The target was an aldo/keto reductase from the Terrabacteria group, possibly just one domain of it: MIATKVGFAYDPADGLREDASPARLRAQVEENLRRLGRDHLDVVNLRIVRRPGRDRVAESFGALAALREAGLIRHLGLSNVRLDHLDEAQAIAPVVCVQNTYALDNRGDQDALLRECGARQVAYVP

The starting design was an 84-residue minibinder: SGSLYIDVVDLGDLGIDIEVIEFNKESDKKLNEFARRLKEKLGDRVKYSVKYEPILNNPIYRFKMPLKDFKYFLDLAKRIEKRN

Folding the sequences together gives this model.
Amino acid sequence: MIATKVGFAYDPADGLREDASPARLRAQVEENLRRLGRDHLDVVNLRIVRRPGRDRVAESFGALAALREAGLIRHLGLSNVRLDHLDEAQAIAPVVCVQNTYALDNRGDQDALLRECGARQVAYVP
Amino acid sequence: SGSLYIDVVDLGDLGIDIEVIEFNKESDKKLNEFARRLKEKLGDRVKYSVKYEPILNNPIYRFKMPLKDFKYFLDLAKRIEKRN
Repeated sequence: MIATKVGFAYDPADGLREDASPARLRAQVEENLRRLGRDHLDVVNLRIVRRPGRDRVAESFGALAALREAGLIRHLGLSNVRLDHLDEAQAIAPVVCVQNTYALDNRGDQDALLRECGARQVAYVP
Repeated sequence: SGSLYIDVVDLGDLGIDIEVIEFNKESDKKLNEFARRLKEKLGDRVKYSVKYEPILNNPIYRFKMPLKDFKYFLDLAKRIEKRN
């Protein structure tokens, strides 16, 4: 099973930045297909670049859901998310997995997310 | 037998980053052999490290390599995945 991550750009000086507009997500998926030599991707994870204030996934995840309906993506997942992100995404389309790094400094929220993934039949990928 | 989850991040001119996790594994032997064979074939073109994931009690193998070597990576992964 081959997965890739979208929704960010990497700058060696500044690290990860959000790059998750619908047009950018389509371009990233199409670039992955071209550069990896494939006509579809098995799993595409929307990686959230967390920011101060409220972040929302509905517009970005909706763009990926449209690419899934077009046959470019077989399954959708999330990366670096909270439970409210999972709730918002699942209201739009099925989510097959969540990929988060387990960090000791926020174990409570991560443990709750892990339990909810189990209850909802969503795979947890570290 | 276990199955491989292969997460690929394309870094453009910097190459690709790949994380590999084996789900439903019975031992670490399959991924260890995969990493060893990959290093033998690609030499200095690939770097890898292993980290332990306490939630899943799994090693996670991280590889860095040029995009041109990804086809070989996948072909080797398919062969290793079919073994018991």

The binder's first strand paired with the target strand running from Met1 to Lys5. Around that pairing, the binder reached the target's helical residues Arg35 and Leu36 and a largely nonpolar patch including Tyr102 and Tyr124 to Pro126. All structures and outcomes here were predicted computationally, and none was verified by experiment.

## Mutant 1: position 74

p.Leu74Val was predicted to boost binding over the starting design and was kept. Leu74, in the binder's second helix, had rested against target Ile2. The shorter valine only grazed target Ile2 and Arg38, while binder Phe70 gained contact with Ile2. The nonpolar side chains may have fitted together better, though the contacts did not establish why.

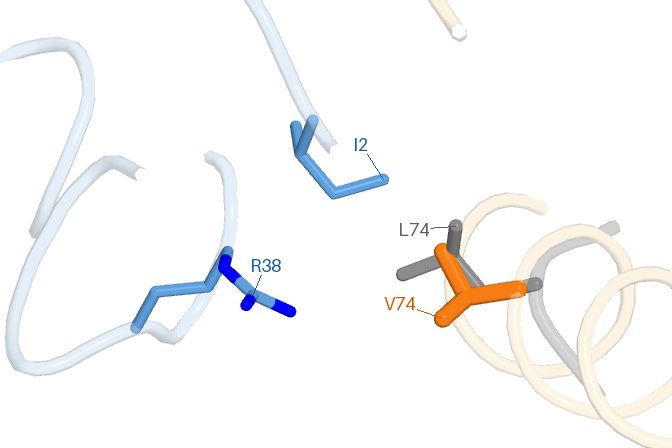
p.Leu74Val near target Ile2 and Arg38, with the old side chain gray, the new one orange and target residues blue. Throughout, dashed lines are the polar contacts of just the one model drawn; the discussion ignores those that don't recur across predictions.

## Mutant 2: positions 53 and 56

p.Glu53Tyr + p.Leu56Trp scored below the best design so far. Glu53, in the third strand, and Leu56, in the following loop, had both leaned on target Pro126. Trp56 still did, but Tyr53 made no lasting contact, while binder Glu19 gained a hydrogen bond to target Gln99. Aromatic rings often stack well on proline, but this pair brought no advantage.

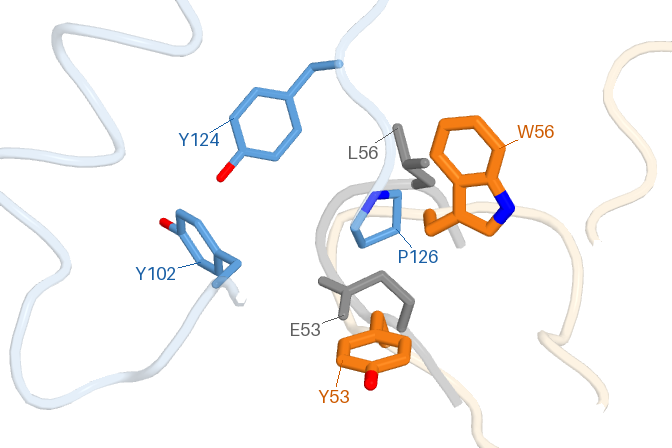
p.Glu53Tyr + p.Leu56Trp near target Tyr102, Tyr124 and Pro126.

## Mutant 3: position 23

p.Phe23Tyr was predicted to diminish binding sharply. Phe23, in the second strand, had sat against target Val125, whereas tyrosine merely brushed target Tyr124, Val125 and Pro126. The added hydroxyl may have been hard to accommodate on this nonpolar surface.

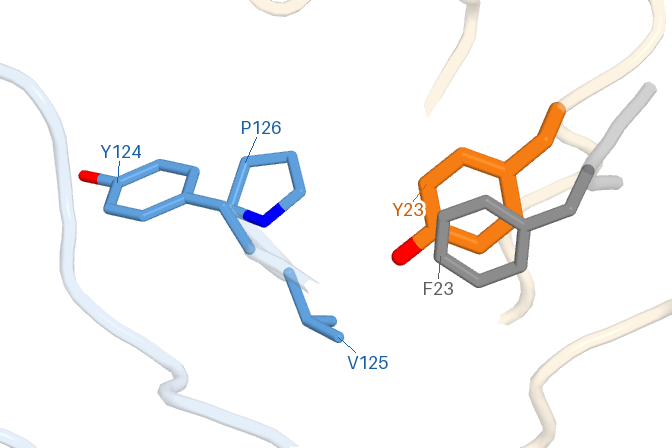
p.Phe23Tyr beside target Tyr124, Val125 and Pro126.

## Mutant 4: position 6

p.Ile6Leu scored above the best design so far and was carried forward. Both versions of this first-strand residue made backbone hydrogen bonds with target Met1 and Ala3 and lay against target Ile2. Binder Tyr5 lost its contact with Met1. Leucine branches farther from the backbone and may have fitted better, but the contacts did not explain the gain.

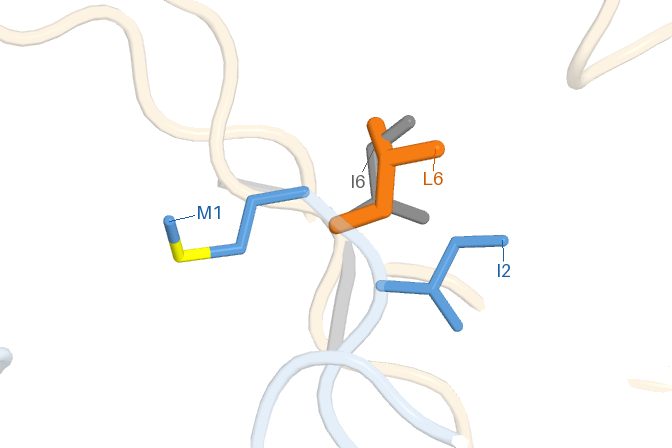
p.Ile6Leu beside target Met1 and Ile2.

## Mutant 5: position 8

With p.Val8Ile, predicted binding diminished greatly. Val8 had joined the strand pairing at target Ala3 and nestled against target Leu36. The mutant could not be placed reliably on the target, suggesting that this spot had little room for even one more carbon.

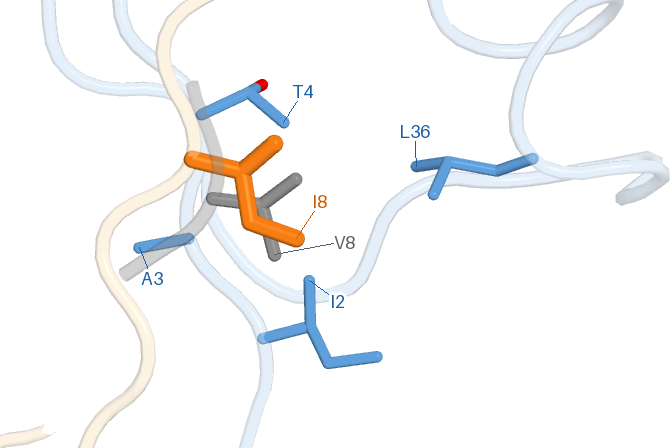
p.Val8Ile among target Ile2, Ala3, Thr4 and Leu36.

## Mutant 6: positions 5, 10 and 74

p.Tyr5His + p.Asp10Ser + p.Val74Ile scored far below the best design so far. In the first strand, His5 kept tyrosine's contact with target Val125 but lost target Ala3 and the hydrogen bond to target Asn45. Ser10 gave up the salt bridge to target Arg35, while Ile74 still met target Ile2.

Binder Leu11 gained contacts with target Asn32 and Arg35, but binder Leu4 came unpaired from target Met1. With so much changing, no single mutation could be blamed.

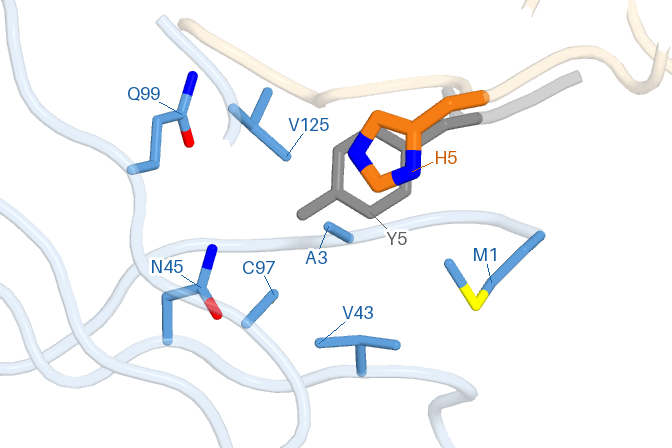
p.Tyr5His near target Ala3, Asn45 and Val125.

## Mutant 7: position 10

On its own, p.Asp10Asn was predicted to diminish binding severely. Asparagine still lay against target Arg35 but could not form the salt bridge, and binder Phe70 lost target Ile2. Because the two side chains are so similar in size, the negative charge was probably what mattered.

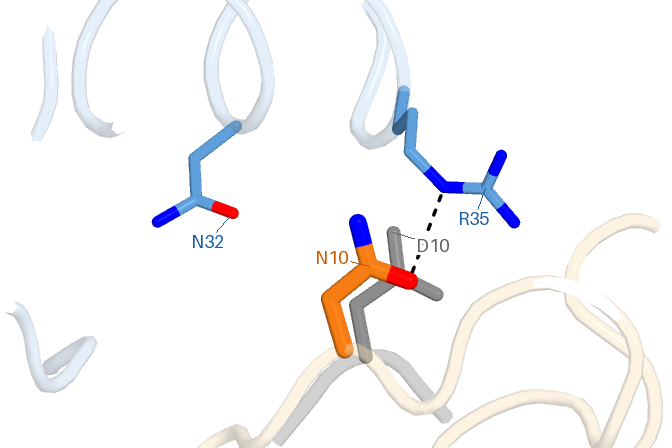
p.Asp10Asn beside target Asn32 and Arg35.

## Mutant 8: positions 5, 7 and 23

p.Tyr5Phe + p.Asp7Asn + p.Phe23Met fell far below the best design so far. Phe5 covered target Met1, Ala3 and Val125 but had no hydroxyl for target Asn45. Asn7, in the first strand, kept aspartate's hydrogen bond to target Gln99 but lost the salt bridge to target Lys5. Met23 still reached Val125. The missing polar links were plausible causes, though neither was isolated.

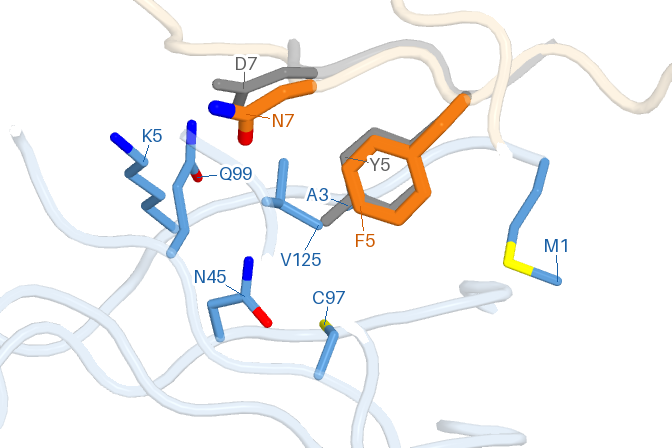
p.Tyr5Phe + p.Asp7Asn near target Lys5, Asn45, Gln99 and Val125.

## Mutant 9: position 5

A steep drop in predicted binding followed p.Tyr5Glu. Tyrosine had offered a ring to target Ala3 and Val125 and a hydrogen bond to target Asn45, whereas the mutant had no dependable placement. Putting a charge where the ring had covered nonpolar surface was probably costly.

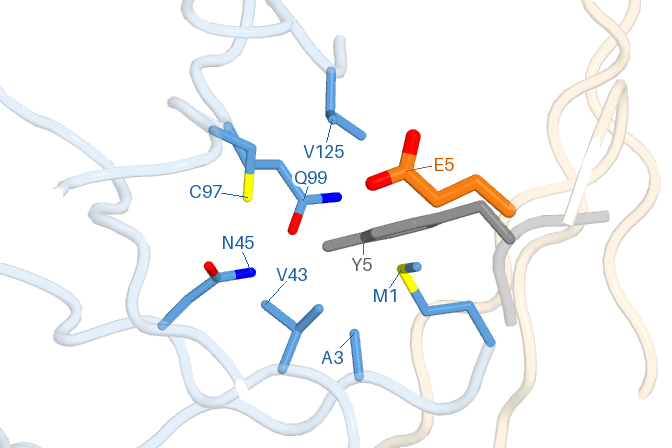
p.Tyr5Glu laid onto the earlier design's pose, near target Ala3, Asn45 and Val125.

## Mutant 10: position 74

p.Val74Ile scored about level with the best design so far, and valine stayed. Either residue contacted target Ile2, although with isoleucine, binder Phe70 no longer did. That Phe70 contact therefore seemed dispensable, and mutant 6 had more likely suffered from its other mutations.

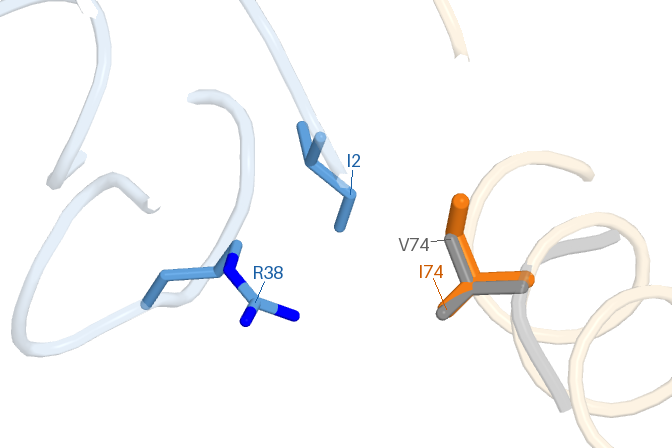
p.Val74Ile near target Ile2 and Arg38.

## Mutant 11: positions 16, 19 and 75

p.Ile16Leu + p.Glu19Asn + p.Asp75Ser was predicted to boost binding, and all three mutations were kept. In the second strand, Leu16 settled against target Leu36, which isoleucine had only skimmed. Position 19 in that strand and position 75 in the second helix had no persistent target contact before or after. Closer nonpolar packing could have helped, but so could the removal of two negative charges.

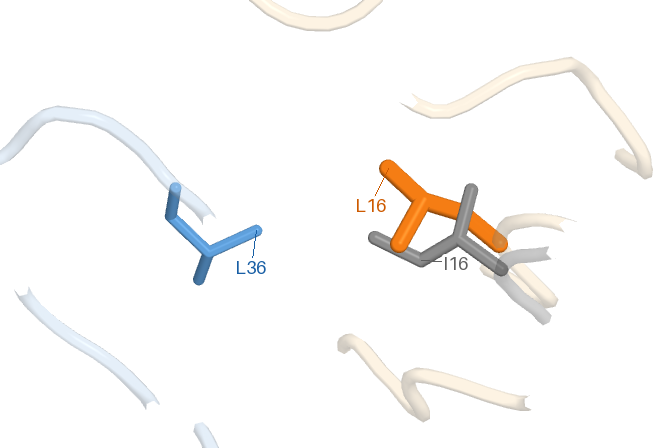
p.Ile16Leu beside target Leu36.

## Mutant 12: position 10

p.Asp10Trp scored far below the best design so far. The indole lay against target Arg35, but the salt bridge was gone and binder Leu16 lost target Leu36. As with asparagine, simply touching the arginine appeared to be no substitute for pairing with its charge.

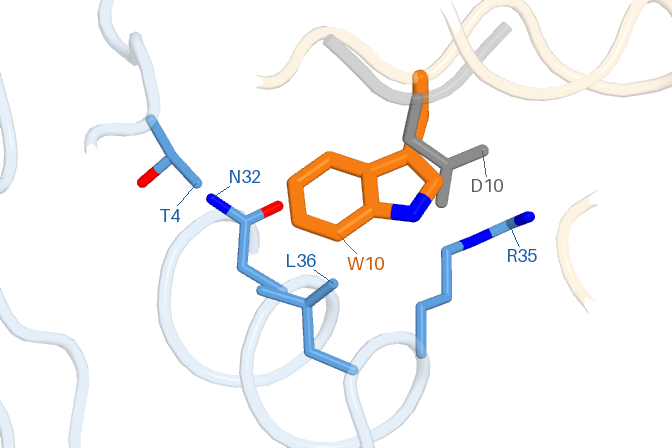
p.Asp10Trp among target Thr4, Asn32, Arg35 and Leu36.

## Mutant 13: positions 9 and 56

p.Val9Asp + p.Leu56Asn scored above the best design so far and took its place. First-strand Val9 had lightly touched target Lys5 and Leu56 had rested on target Pro126, but neither replacement held a regular contact. Binder Pro54, however, came to lie against target Tyr102. The loop may have settled more favorably, and Asp9 may have felt a distant attraction to Lys5, but neither effect was isolated.

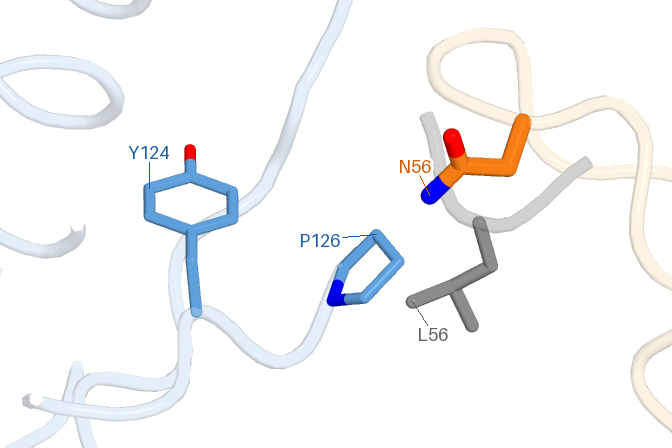
p.Leu56Asn near target Tyr124 and Pro126.

## Mutant 14: position 4

p.Leu4Arg was predicted to diminish binding substantially. Leu4 had paired its backbone with target Met1 at the start of the first strand, while arginine scarcely reached that residue. The binder shifted, and its Phe70 and Val74 both left target Ile2. Leucine may have helped hold the end of the strand in position.

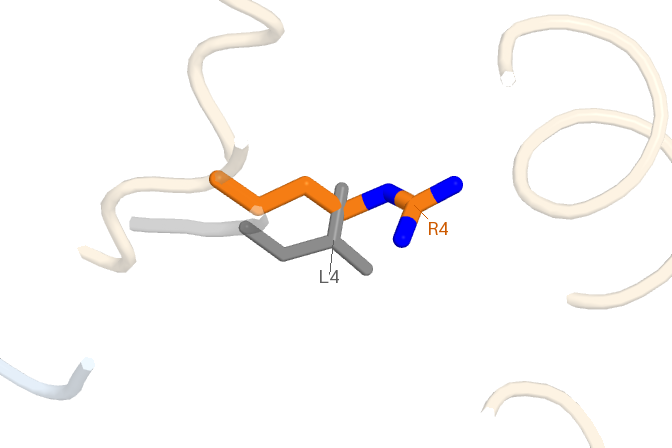
p.Leu4Arg, with no target residue close enough to be drawn.

## Mutant 15: positions 4, 6 and 12

p.Leu4Ser + p.Leu6Phe + p.Gly12Asp came in far below the best design so far. Leu4 and Leu6 had supported the strand pairing, and Gly12, farther along the strand, had grazed target Arg35. No trustworthy arrangement emerged for the mutant, so there were no new contacts to show which mutation mattered.

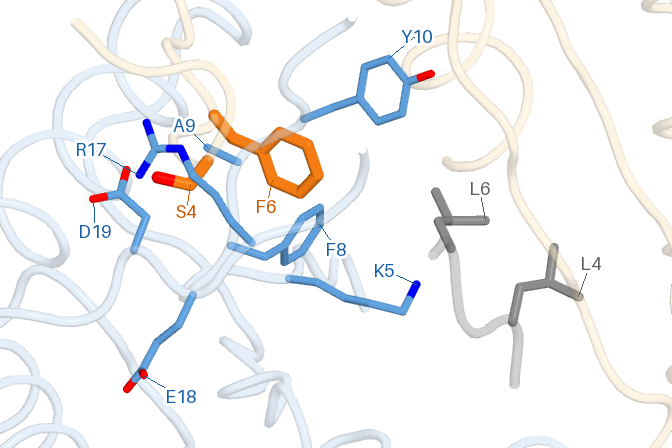
p.Leu4Ser + p.Leu6Phe laid onto the earlier design's pose, with target Lys5, Phe8, Tyr10 and Arg17 among the residues drawn.

## Mutant 16: positions 6, 67 and 74

For p.Leu6Ile + p.Leu67Tyr + p.Val74Met, predicted binding diminished greatly. Ile6 kept the backbone pairing but lost leucine's side-chain contacts with target Met1 and Ile2. In the second helix, Tyr67 retained contact with target Arg35 and added a hydrogen bond to it, while Met74 still met Ile2. Binder Asp10 now sat near the like-charged target Glu31. That repulsion and the poorer packing may have outweighed the new bond.

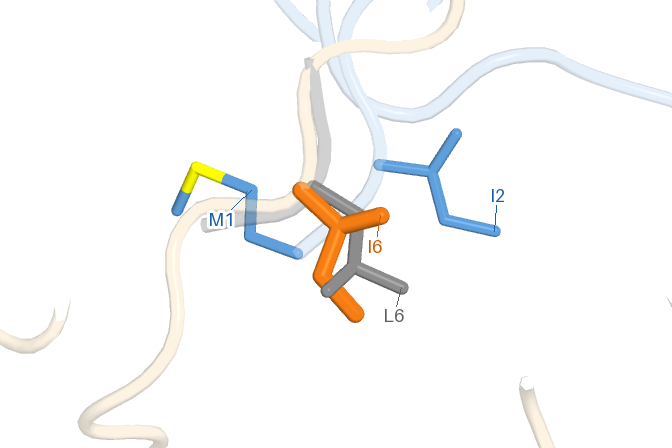
p.Leu6Ile beside target Met1 and Ile2.

## Mutant 17: positions 7, 23 and 70

p.Asp7Trp + p.Phe23Tyr + p.Phe70Met also scored far below the best design so far, and its position on the target was uncertain. It removed the aspartate that had engaged target Lys5 and Gln99, along with the second-helix ring that had spanned target Ile2 and Leu36. Tyr23 had already fared poorly alone, so the cost of the other mutations remained unknown.

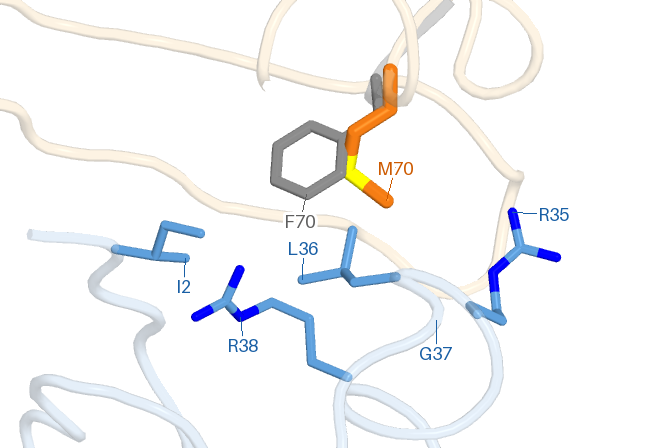
p.Phe70Met laid onto the earlier design's pose, near target Ile2, Arg35, Leu36 and Arg38.

## Mutant 18: position 6

p.Leu6Phe was predicted to diminish binding. Phenylalanine preserved the backbone bonds and the contact with target Ile2, but its side chain did not rest on target Met1. Binder Ile60 gained target Pro126, and binder Lys78 moved away from the like-charged target Arg38, yet the mutant still lost ground. The rigid ring perhaps fitted less well than leucine.

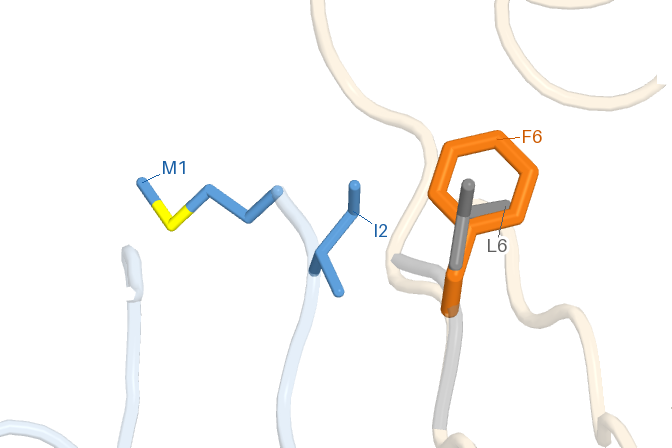
p.Leu6Phe beside target Met1 and Ile2.

## The resulting design

Mutant 13 was the best overall. It carried p.Ile6Leu + p.Val9Asp + p.Ile16Leu + p.Glu19Asn + p.Leu56Asn + p.Leu74Val + p.Asp75Ser and scored far above the starting design, with a confidently predicted interface.

Its sequence was: SGSLYLDVDDLGDLGLDINVIEFNKESDKKLNEFARRLKEKLGDRVKYSVKYEPINNNPIYRFKMPLKDFKYFVSLAKRIEKRN

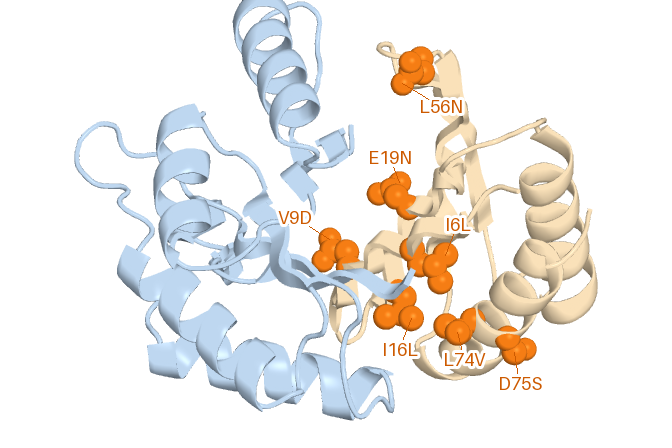
The whole final complex, with the target pale blue, the binder pale orange and side chains that differ from the start as orange spheres.

## What this target wants from a binder

The predictions favored a strand paired with target Met1 and Ala3 through binder Leu4, Leu6 and Val8. Along it, they favored Tyr5, whose hydroxyl reached target Asn45, and an acidic residue at position 10 for target Arg35. Binder Asp7 engaged target Lys5 and Gln99, although it was never changed alone.

Around the strand, the preferred design used nonpolar side chains. Binder Leu16 and Phe70 covered target Leu36, Leu67 lay against target Arg35, and valine or isoleucine at position 74 suited target Ile2. Binder Glu53, Pro54 and Ile55 together covered the patch around target Tyr102 and Pro126, while position 56 needed no contact.

The predictions argued against charged replacements at binder positions 4 and 5, extra bulk at 6 and 8, a neutral residue at 10, and tyrosine in place of Phe23.